Fitting an antibody around an arginine on a Mor domain

One arginine projects from a helix near the end of this target, with two more just a turn away. The protein is a Mor transcription activator domain-containing protein from Candidatus Jettenia, and the binder is an antibody Fv. Nothing here is measured experimentally: structures and binding effects alike are computational predictions.

The target sequence: MPKPMSYDALDQLYQRFCADFGPDVAEKVFKVFVQELSGCRISIPKASYFIREARNKRIKMLFHGGNYEELALRFGITTRLVRRIVHGD

The starting antibody: VH: EVKLEESGGGLVQPGGSMKLSCATSGFTLSSLEMDWVRQSPEKGLEWVAEIDNDGPDPATYYAESVKGRFTISRDDSKRRVYLQMNTLRAEDTGIYYCTGTGMKMSDGEYWGQGTLVTVSA VL: DVVMTQTPLSLPVSLGNQASISCRSSQSLLDSDGNTYLHWYLQKPGQSPKLLIYKVSNRYSGVPDRFSGSGSGTDFTLKISRVEAEDLGVYFCSQDYDDTITFGSGTKLEIK

Modelled complex:
């Protein structure tokens, strides 16, 4: 087997992108990834960081002044955490 | 019945370290936002730290007076919340309470009995 | 941080009489959801604080109706219509409007 399938978490990530978004999107994303980061050492935050950031953006977009409890129930978090997110901190 | 029980307090010298533990029972800890609040005669009730219930890497928040010295953490599988206190100062002396809050305050708010921390030479 | 100022610091009262405790915040605690994030706690002798009133005027589960809260913006009041021996202790107001939680200095309710 070629080295990339056996040793490279990057290959697994590429295959997952293909499965979830299709090979056309995956190829475009990975071309940019290689062009910008080839030869670099980087630290990847935990997955929860990215999921939380995306969720927080959605909460802010759905917030309209009165719906802290609705958002808390919808996203499975406390109303205090919703208020922290919306207040910006 | 929801119960919170703090432990780990005692006497410690300035500059020392101590780890407090809060044992929880009677609820699913992962559904609660958890805080530490301390009480002293000089300063009254003072919020110290908070840890949310948001997934495997929950966010943490600290009072300015303890930032960089204290670390709150949780282990939901062991039903415990912790407060690691480093570089202790005399002004950190007090009774430390573990508190828990449901999705909203009307769903439940709970306090332990407290554990005494004394920072003295 | 939001500063919470409580008055009086000590409140002697005869059993059966009304008690009134004031709390003032350094900024408005009214949020965009129409709620005001001001709470009251009672700490009885030898016990931890217990939530009494949340969001200005809502009695927490098990709190007798002789306790009532009122106020808006930055000025708040806790009233006890007929003080009983079990009401003695220290009352604290608190806020959790911003990123921090802050407490008033407390009002000790004691027998006259």
């Amino acid at each position: 087997m070629p080295k990339p399938m056996s040793y490279d978490a990057l290959d697994q990530l590429y295959q997952r992108f293909c499965a979830d978004f299709g090979p056309d999107v995956a190829e475009k994303v990975f071309k940019v990834f290689v062009q910008e980061l080839s030869g670099c050492r980087i630290s990847i935050p935990k997955a929860s960081y990215f999921i939380r950031e995306a969720r927080n953006k959605r909460i802010k977009m759905l917030f309209h002044g009165g719906n802290y409890e609705e958002l808390a129930l919808r996203f499975g978090i406390t109303t205090r955490l919703v208020r922290r997110i919306v207040h910006g901190d | 019945e929801v119960k919170l029980e703090e432990s780990g307090g005692g006497l410690v010298q300035p500059g020392g370290s101590m780890k407090l533990s809060c044992a929880t029972s009677g609820f699913t800890l992962s559904s609660l936002e958890m805080d530490w609040v301390r009480q002293s005669p000089e300063k009254g009730l003072e919020w110290v730290a908070e840890i949310d219930n948001d997934g495997p890497d929950p966010a943490t928040y600290y009072a300015e007076s303890v930032k960089g010295r204290f670390t709150i953490s949780r282990d939901d599988s062991k039903r415990r919340v912790y407060l690691q206190m480093n570089t202790l100062r005399a002004e950190d002396t007090g009774i430390y309470y573990c508190t828990g809050t449901g999705m909203k305050m009307s769903d439940g708010e709970y306090w332990g009995q407290g554990t005494l921390v004394t920072v003295s030479a | 941080d939001v500063v919470m100022t409580q008055t009086p610091l000590s409140l002697p009262v005869s059993l059966g009489n009304q008690a009134s405790i004031s709390c003032r915040s350094s900024q408005s605690l009214l949020d965009s959801d129409g709620n005001t994030y001001l709470h009251w706690y009672l700490q009885k002798p030898g016990q931890s604080p217990k939530l009494l009133i949340y969001k200005v005027s809502n009695r927490y589960s098990g709190v007798p109706d002789r306790f009532s809260g009122s106020g808006s913006g930055t000025d708040f009041t806790l009233k006890i219509s007929r003080v009983e021996a079990e009401d003695l202790g220290v009352y604290f107001c608190s806020q959790d409007y911003d990123d921090t939680i802050t407490f008033g200095s407390g009002t000790k309710l004691e027998i006259k």

That arginine is R80, and its neighbours are R83 and R84. Antibody residues carry a VH or VL prefix and are numbered sequentially along each chain; unprefixed residues belong to the target. Each trial makes one change to the incumbent, the best design so far.

VH D52, in CDR-H2, packs against L81. Would VH D52E mature affinity? The prediction is yes, and it joins the incumbent. Glutamate still touches L81, while VH D54 gains packing with R55 and VH E50 loses it with R80. The longer side chain may sit more comfortably beside the leucine, though the contacts give no clear explanation.

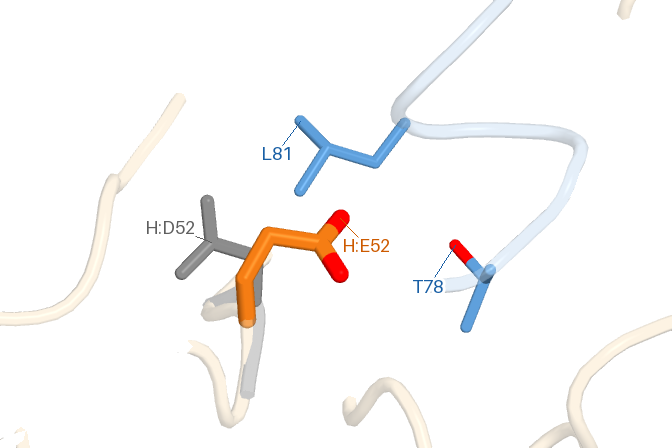
VH D52E beside T78 and L81, with the old side chain gray, the new one orange and target residues blue. These views use one predicted model apiece and draw its polar contacts as dashes; the discussion ignores those that don't recur across predictions.

VL D96, in CDR-L3, forms salt bridges and backbone hydrogen bonds with R80 and R83. Is VL D96W expected to enhance or reduce affinity? To reduce it. Tryptophan lies against R80 and keeps the backbone bond to R83, but both salt bridges go. A bulky neutral ring is probably a poor substitute for a compact acid between two arginines.

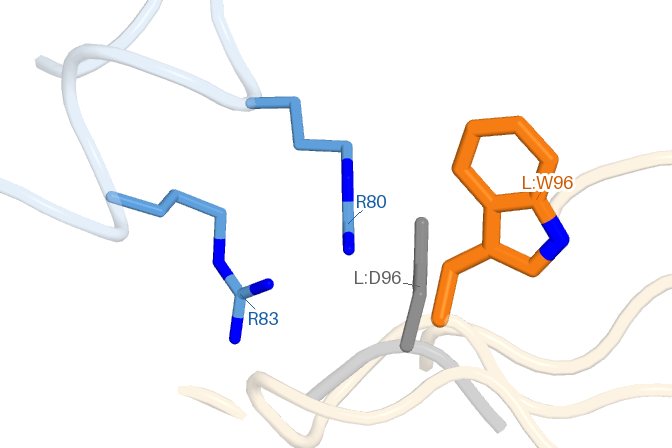
VL D96W with R80 and R83.

VH D57, in CDR-H2, hydrogen bonds to S48 and, through its backbone, to R52. Should we expect VH D57N to leave binding intact? No, predicted binding worsens. Asparagine keeps both bonds and adds packing with S48, so the lost charge is the likely cost, with K46 and R52 nearby.

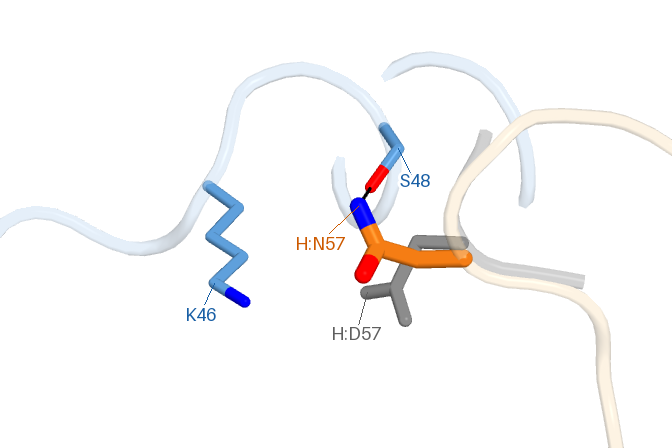
VH D57N with K46 and S48.

VH D35, in CDR-H1, has no steady target contact. Which way does VH D35H move binding? Upward, in the model, and the change stays. Histidine only grazes R80, while VH A59 now rests against R52. The benefit may be indirect, since so light a touch hardly accounts for it.

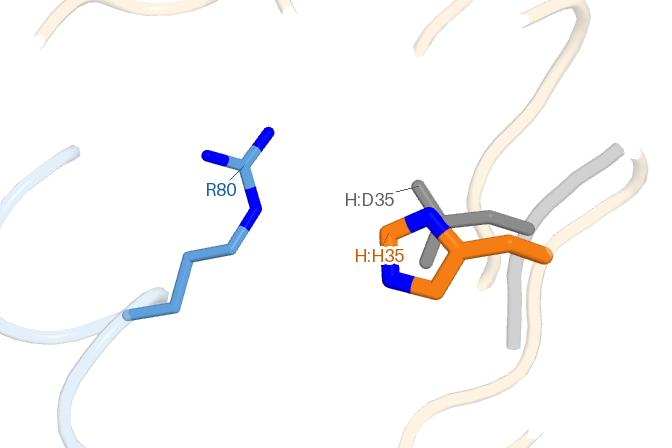
VH D35H near R80.

What does VH A59G do to affinity, given that this CDR-H2 alanine now touches R52? It lowers predicted affinity. Glycine scarcely reaches R52. VH E52 gains a salt bridge to R55, but packing is lost between VH E33 and R80, and between VH D54 and both R55 and L81. These wider shifts may matter more than the missing methyl group.

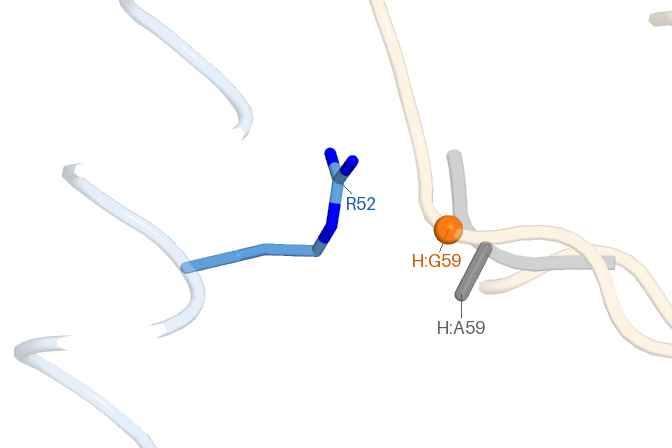
VH A59G beside R52.

VH D57 still bonds to S48 and R52, and also packs against S48. Would VH D57Y mature affinity? No, it is predicted to erode it. Tyrosine keeps the packing and the backbone bond to R52 but drops the hydrogen bond to S48. Like asparagine it is neutral, which suggests that this basic patch prefers an acid.

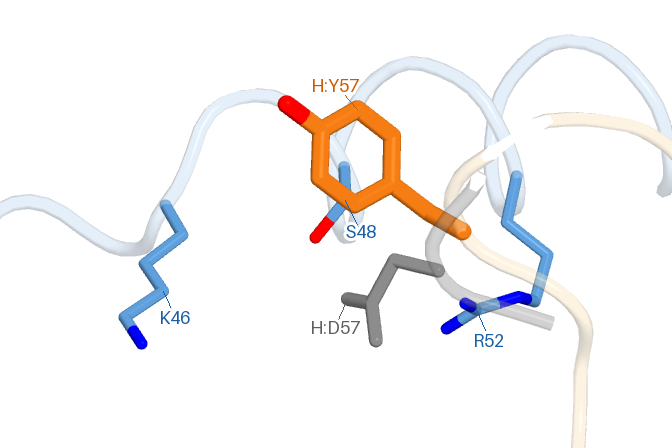
VH D57Y with K46, S48 and R52.

VL D31, in CDR-L1, hydrogen bonds to Y68 and H87 and leans on the Y68 ring. Is VL D31G expected to enhance or reduce affinity? The model expects a reduction. Glycine makes no steady contact, and VL Y97 also loses its packing with H87. The aspartate probably anchors this edge of the interface.

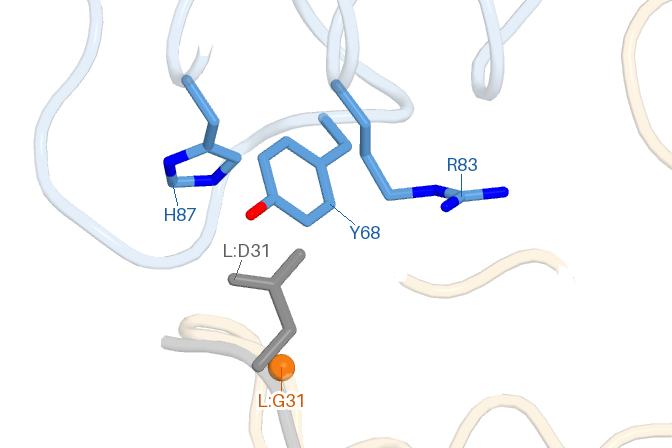
VL D31G with Y68, R83 and H87.

VH E52 rests against L81. Should we expect VH E52P to alter binding? No, predicted binding stays about the same, and glutamate remains. Proline also packs against L81, while nearby contacts are both gained and lost. Fit against the leucine seems to count for more here than charge.

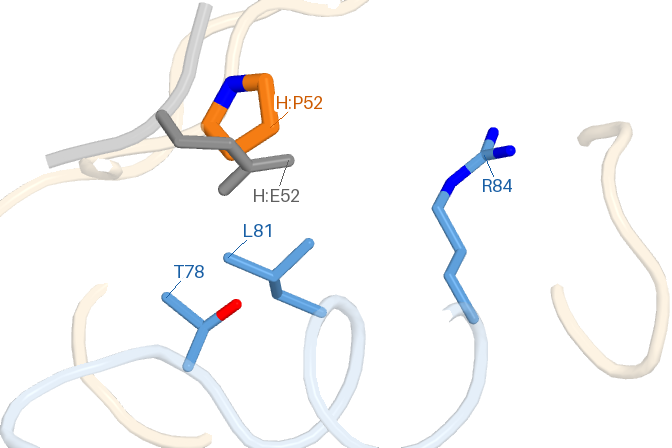
VH E52P with T78, L81 and R84.

VL D99, in CDR-L3, uses its backbone to hydrogen bond with R84. In which direction does VL D99G move binding? Predicted binding improves, and glycine enters the incumbent. The backbone now bonds to R80, VH H35 gains a hydrogen bond to that arginine, and framework residue VH Y61 meets L81. Some packing goes, including VH E33 with R80 and VH D54 with L81. Removing the side chain plausibly lets the antibody settle differently around R80.

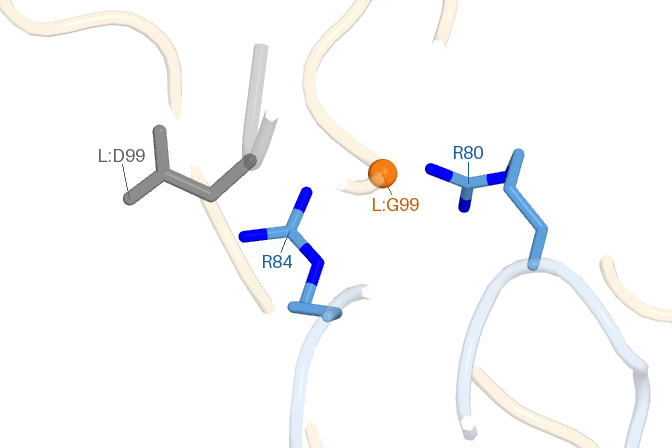
VL D99G with R80 and R84, the old binder laid onto the new pose.

With the backbone of VL G99 bonded to R80, what does VL G99S do to affinity? It lowers it, by the model's estimate. The backbone bond returns to R84, serine touches D89, and VH H35 loses its bond to R80. Even a small side chain appears to undo the arrangement that glycine allows.

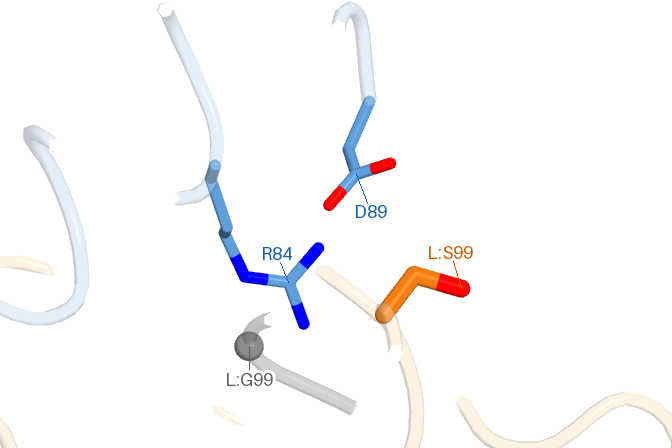
VL G99S with R84 and D89, the old binder laid onto the new pose.

VH A59 still touches R52. Would VH A59G mature affinity in the present incumbent? No, predicted affinity stays flat, and alanine is kept. Glycine again barely reaches R52, and VH E52 again pairs with R55, but no other contacts are lost. Some of the packing it disrupted earlier is already gone, which may explain why it now costs so little.

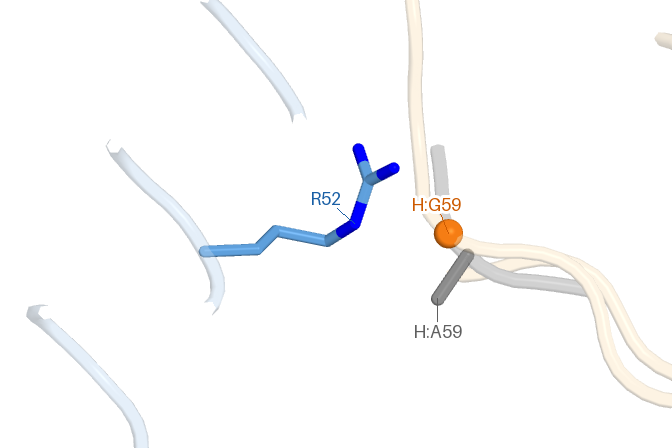
VH A59G next to R52.

Is VL G99R, replacing the glycine whose backbone holds R80, expected to enhance or reduce affinity? It is expected to reduce it. Arginine behaves much like serine: it touches D89, its backbone bonds to R84, and the bond from VH H35 to R80 disappears. Aspartate, serine and arginine all trail glycine, so the trouble is probably having a side chain at all.

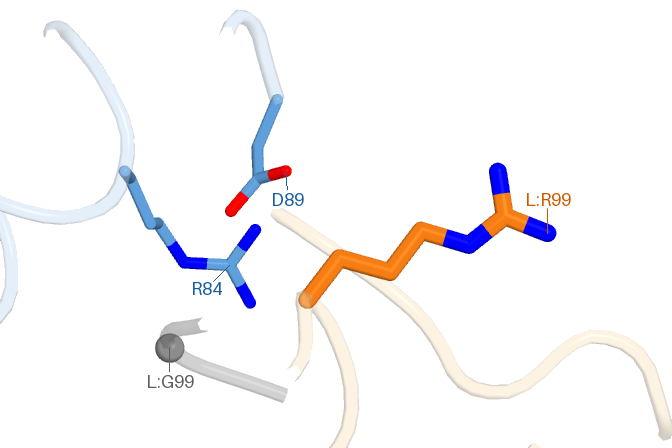
VL G99R with R84 and D89, the old binder laid onto the new pose.

VL D31 continues to hold Y68 and H87. Should we expect VL D31P to leave binding intact? No, predicted binding becomes far worse. Proline makes no steady contact, and although VL S32 finds Y68, both it and VL D33 lose their hydrogen bonds to the G65 backbone. Beyond removing the aspartate's bonds, as glycine does, proline likely distorts the loop.

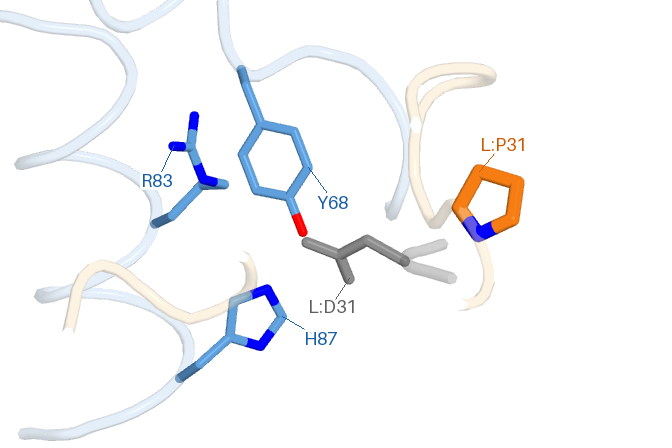
VL D31P with Y68, R83 and H87.

VH N53, in CDR-H2, just brushes G76, I77 and T78. Which way does VH N53V move binding? The model shows no real movement, so asparagine stays. Valine packs against I77 and VH E52 gains a salt bridge to R55. Perhaps the new hydrophobic contact is too peripheral to matter.

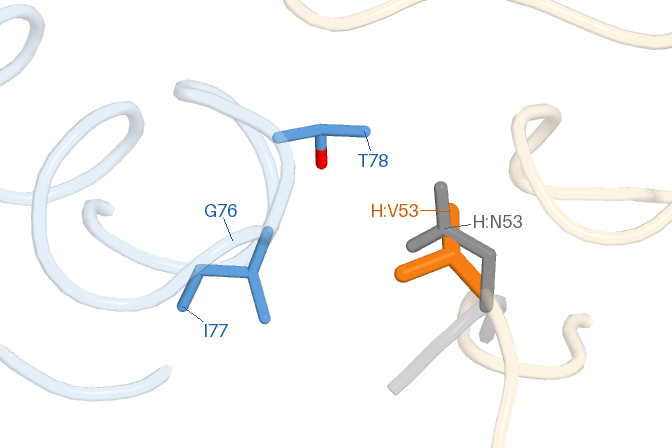
VH N53V with G76, I77 and T78.

VH L32, in CDR-H1, makes no steady contact with the target. What does VH L32Y do to affinity? It leaves predicted affinity essentially unchanged, and leucine is retained. Tyrosine finds no partner either, presumably because the position lies too far from the target.

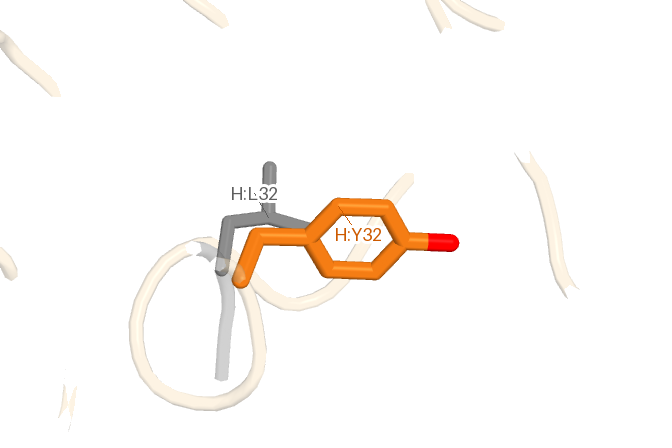
VH L32Y, with no target residue close enough to be drawn.

VL D96 now packs against R80 and holds R83 by a salt bridge and a backbone bond. Would VL D96E mature affinity? No, predicted affinity erodes. Glutamate keeps all these contacts, but neighbouring VL Y97 loses its backbone bond to R83. Taken with the tryptophan trial, this suggests that size matters here, and that keeping the charge is not enough.

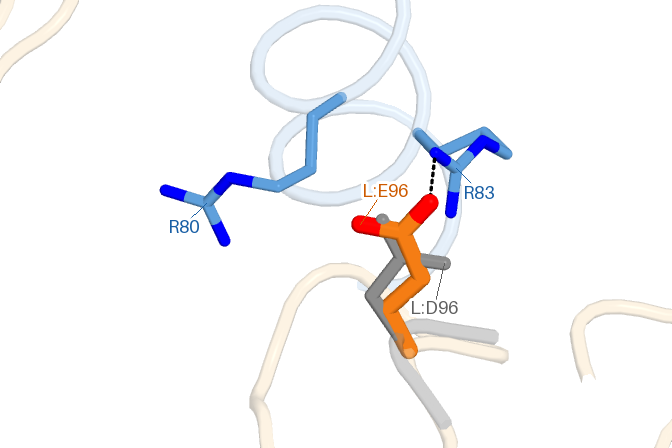
VL D96E with R80 and R83.

VL Y37, in CDR-L1, lies against R83. Is VL Y37R expected to enhance or reduce affinity? Reduce it, says the model. The new arginine still touches R83 but brings two positive charges together, and VH H35 loses its bond to R80. Repulsion is the likely cause.

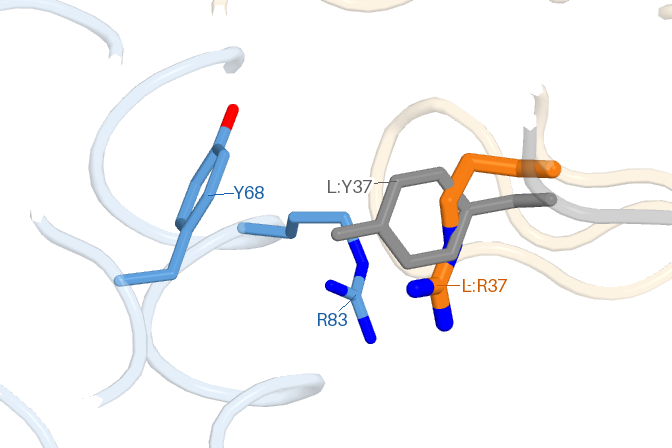
VL Y37R with Y68 and R83.

The best design carries VH D35H, VH D52E and VL D99G. It is predicted to be far better than the start, though its modelled interface is only moderately confident.

Its sequence: VH: EVKLEESGGGLVQPGGSMKLSCATSGFTLSSLEMHWVRQSPEKGLEWVAEIENDGPDPATYYAESVKGRFTISRDDSKRRVYLQMNTLRAEDTGIYYCTGTGMKMSDGEYWGQGTLVTVSA VL: DVVMTQTPLSLPVSLGNQASISCRSSQSLLDSDGNTYLHWYLQKPGQSPKLLIYKVSNRYSGVPDRFSGSGSGTDFTLKISRVEAEDLGVYFCSQDYDGTITFGSGTKLEIK

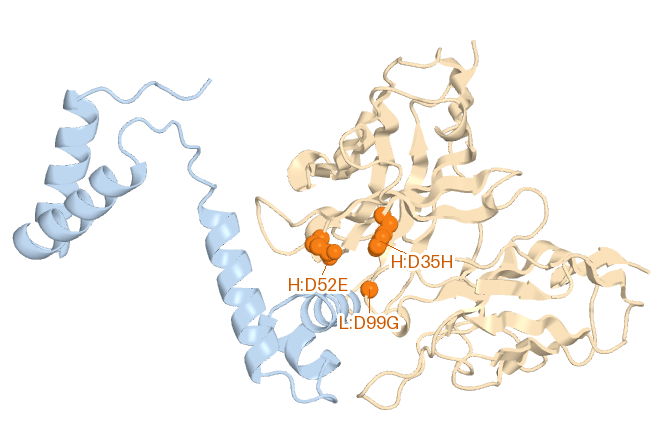
The whole final complex, with the target pale blue, the binder pale orange and side chains that differ from the start shown as orange spheres.

What does this target want? The predictions favor a binder that surrounds R80. In the final model, VH E33, E50 and E52 form salt bridges with it, while VH H35 and the backbone of VL G99 add hydrogen bonds. Glutamate is not essential at VH 52, where proline also meets L81 and does about as well. R83 is best served by a short acid at VL 96, with tyrosine at VL 37 alongside. At the edges, the predictions favor aspartate at VL 31 for Y68 and H87, and at VH 57 for S48 and its basic neighbours. VH M103 against A72, L73 and T79, and VH K104 paired with E69, also contribute contacts, but neither is varied here.

The predictions argue against side chains at VL 99, larger residues at VL 96, neutral replacements at VH 57, positive charge beside R83 and, most strongly, proline at VL 31.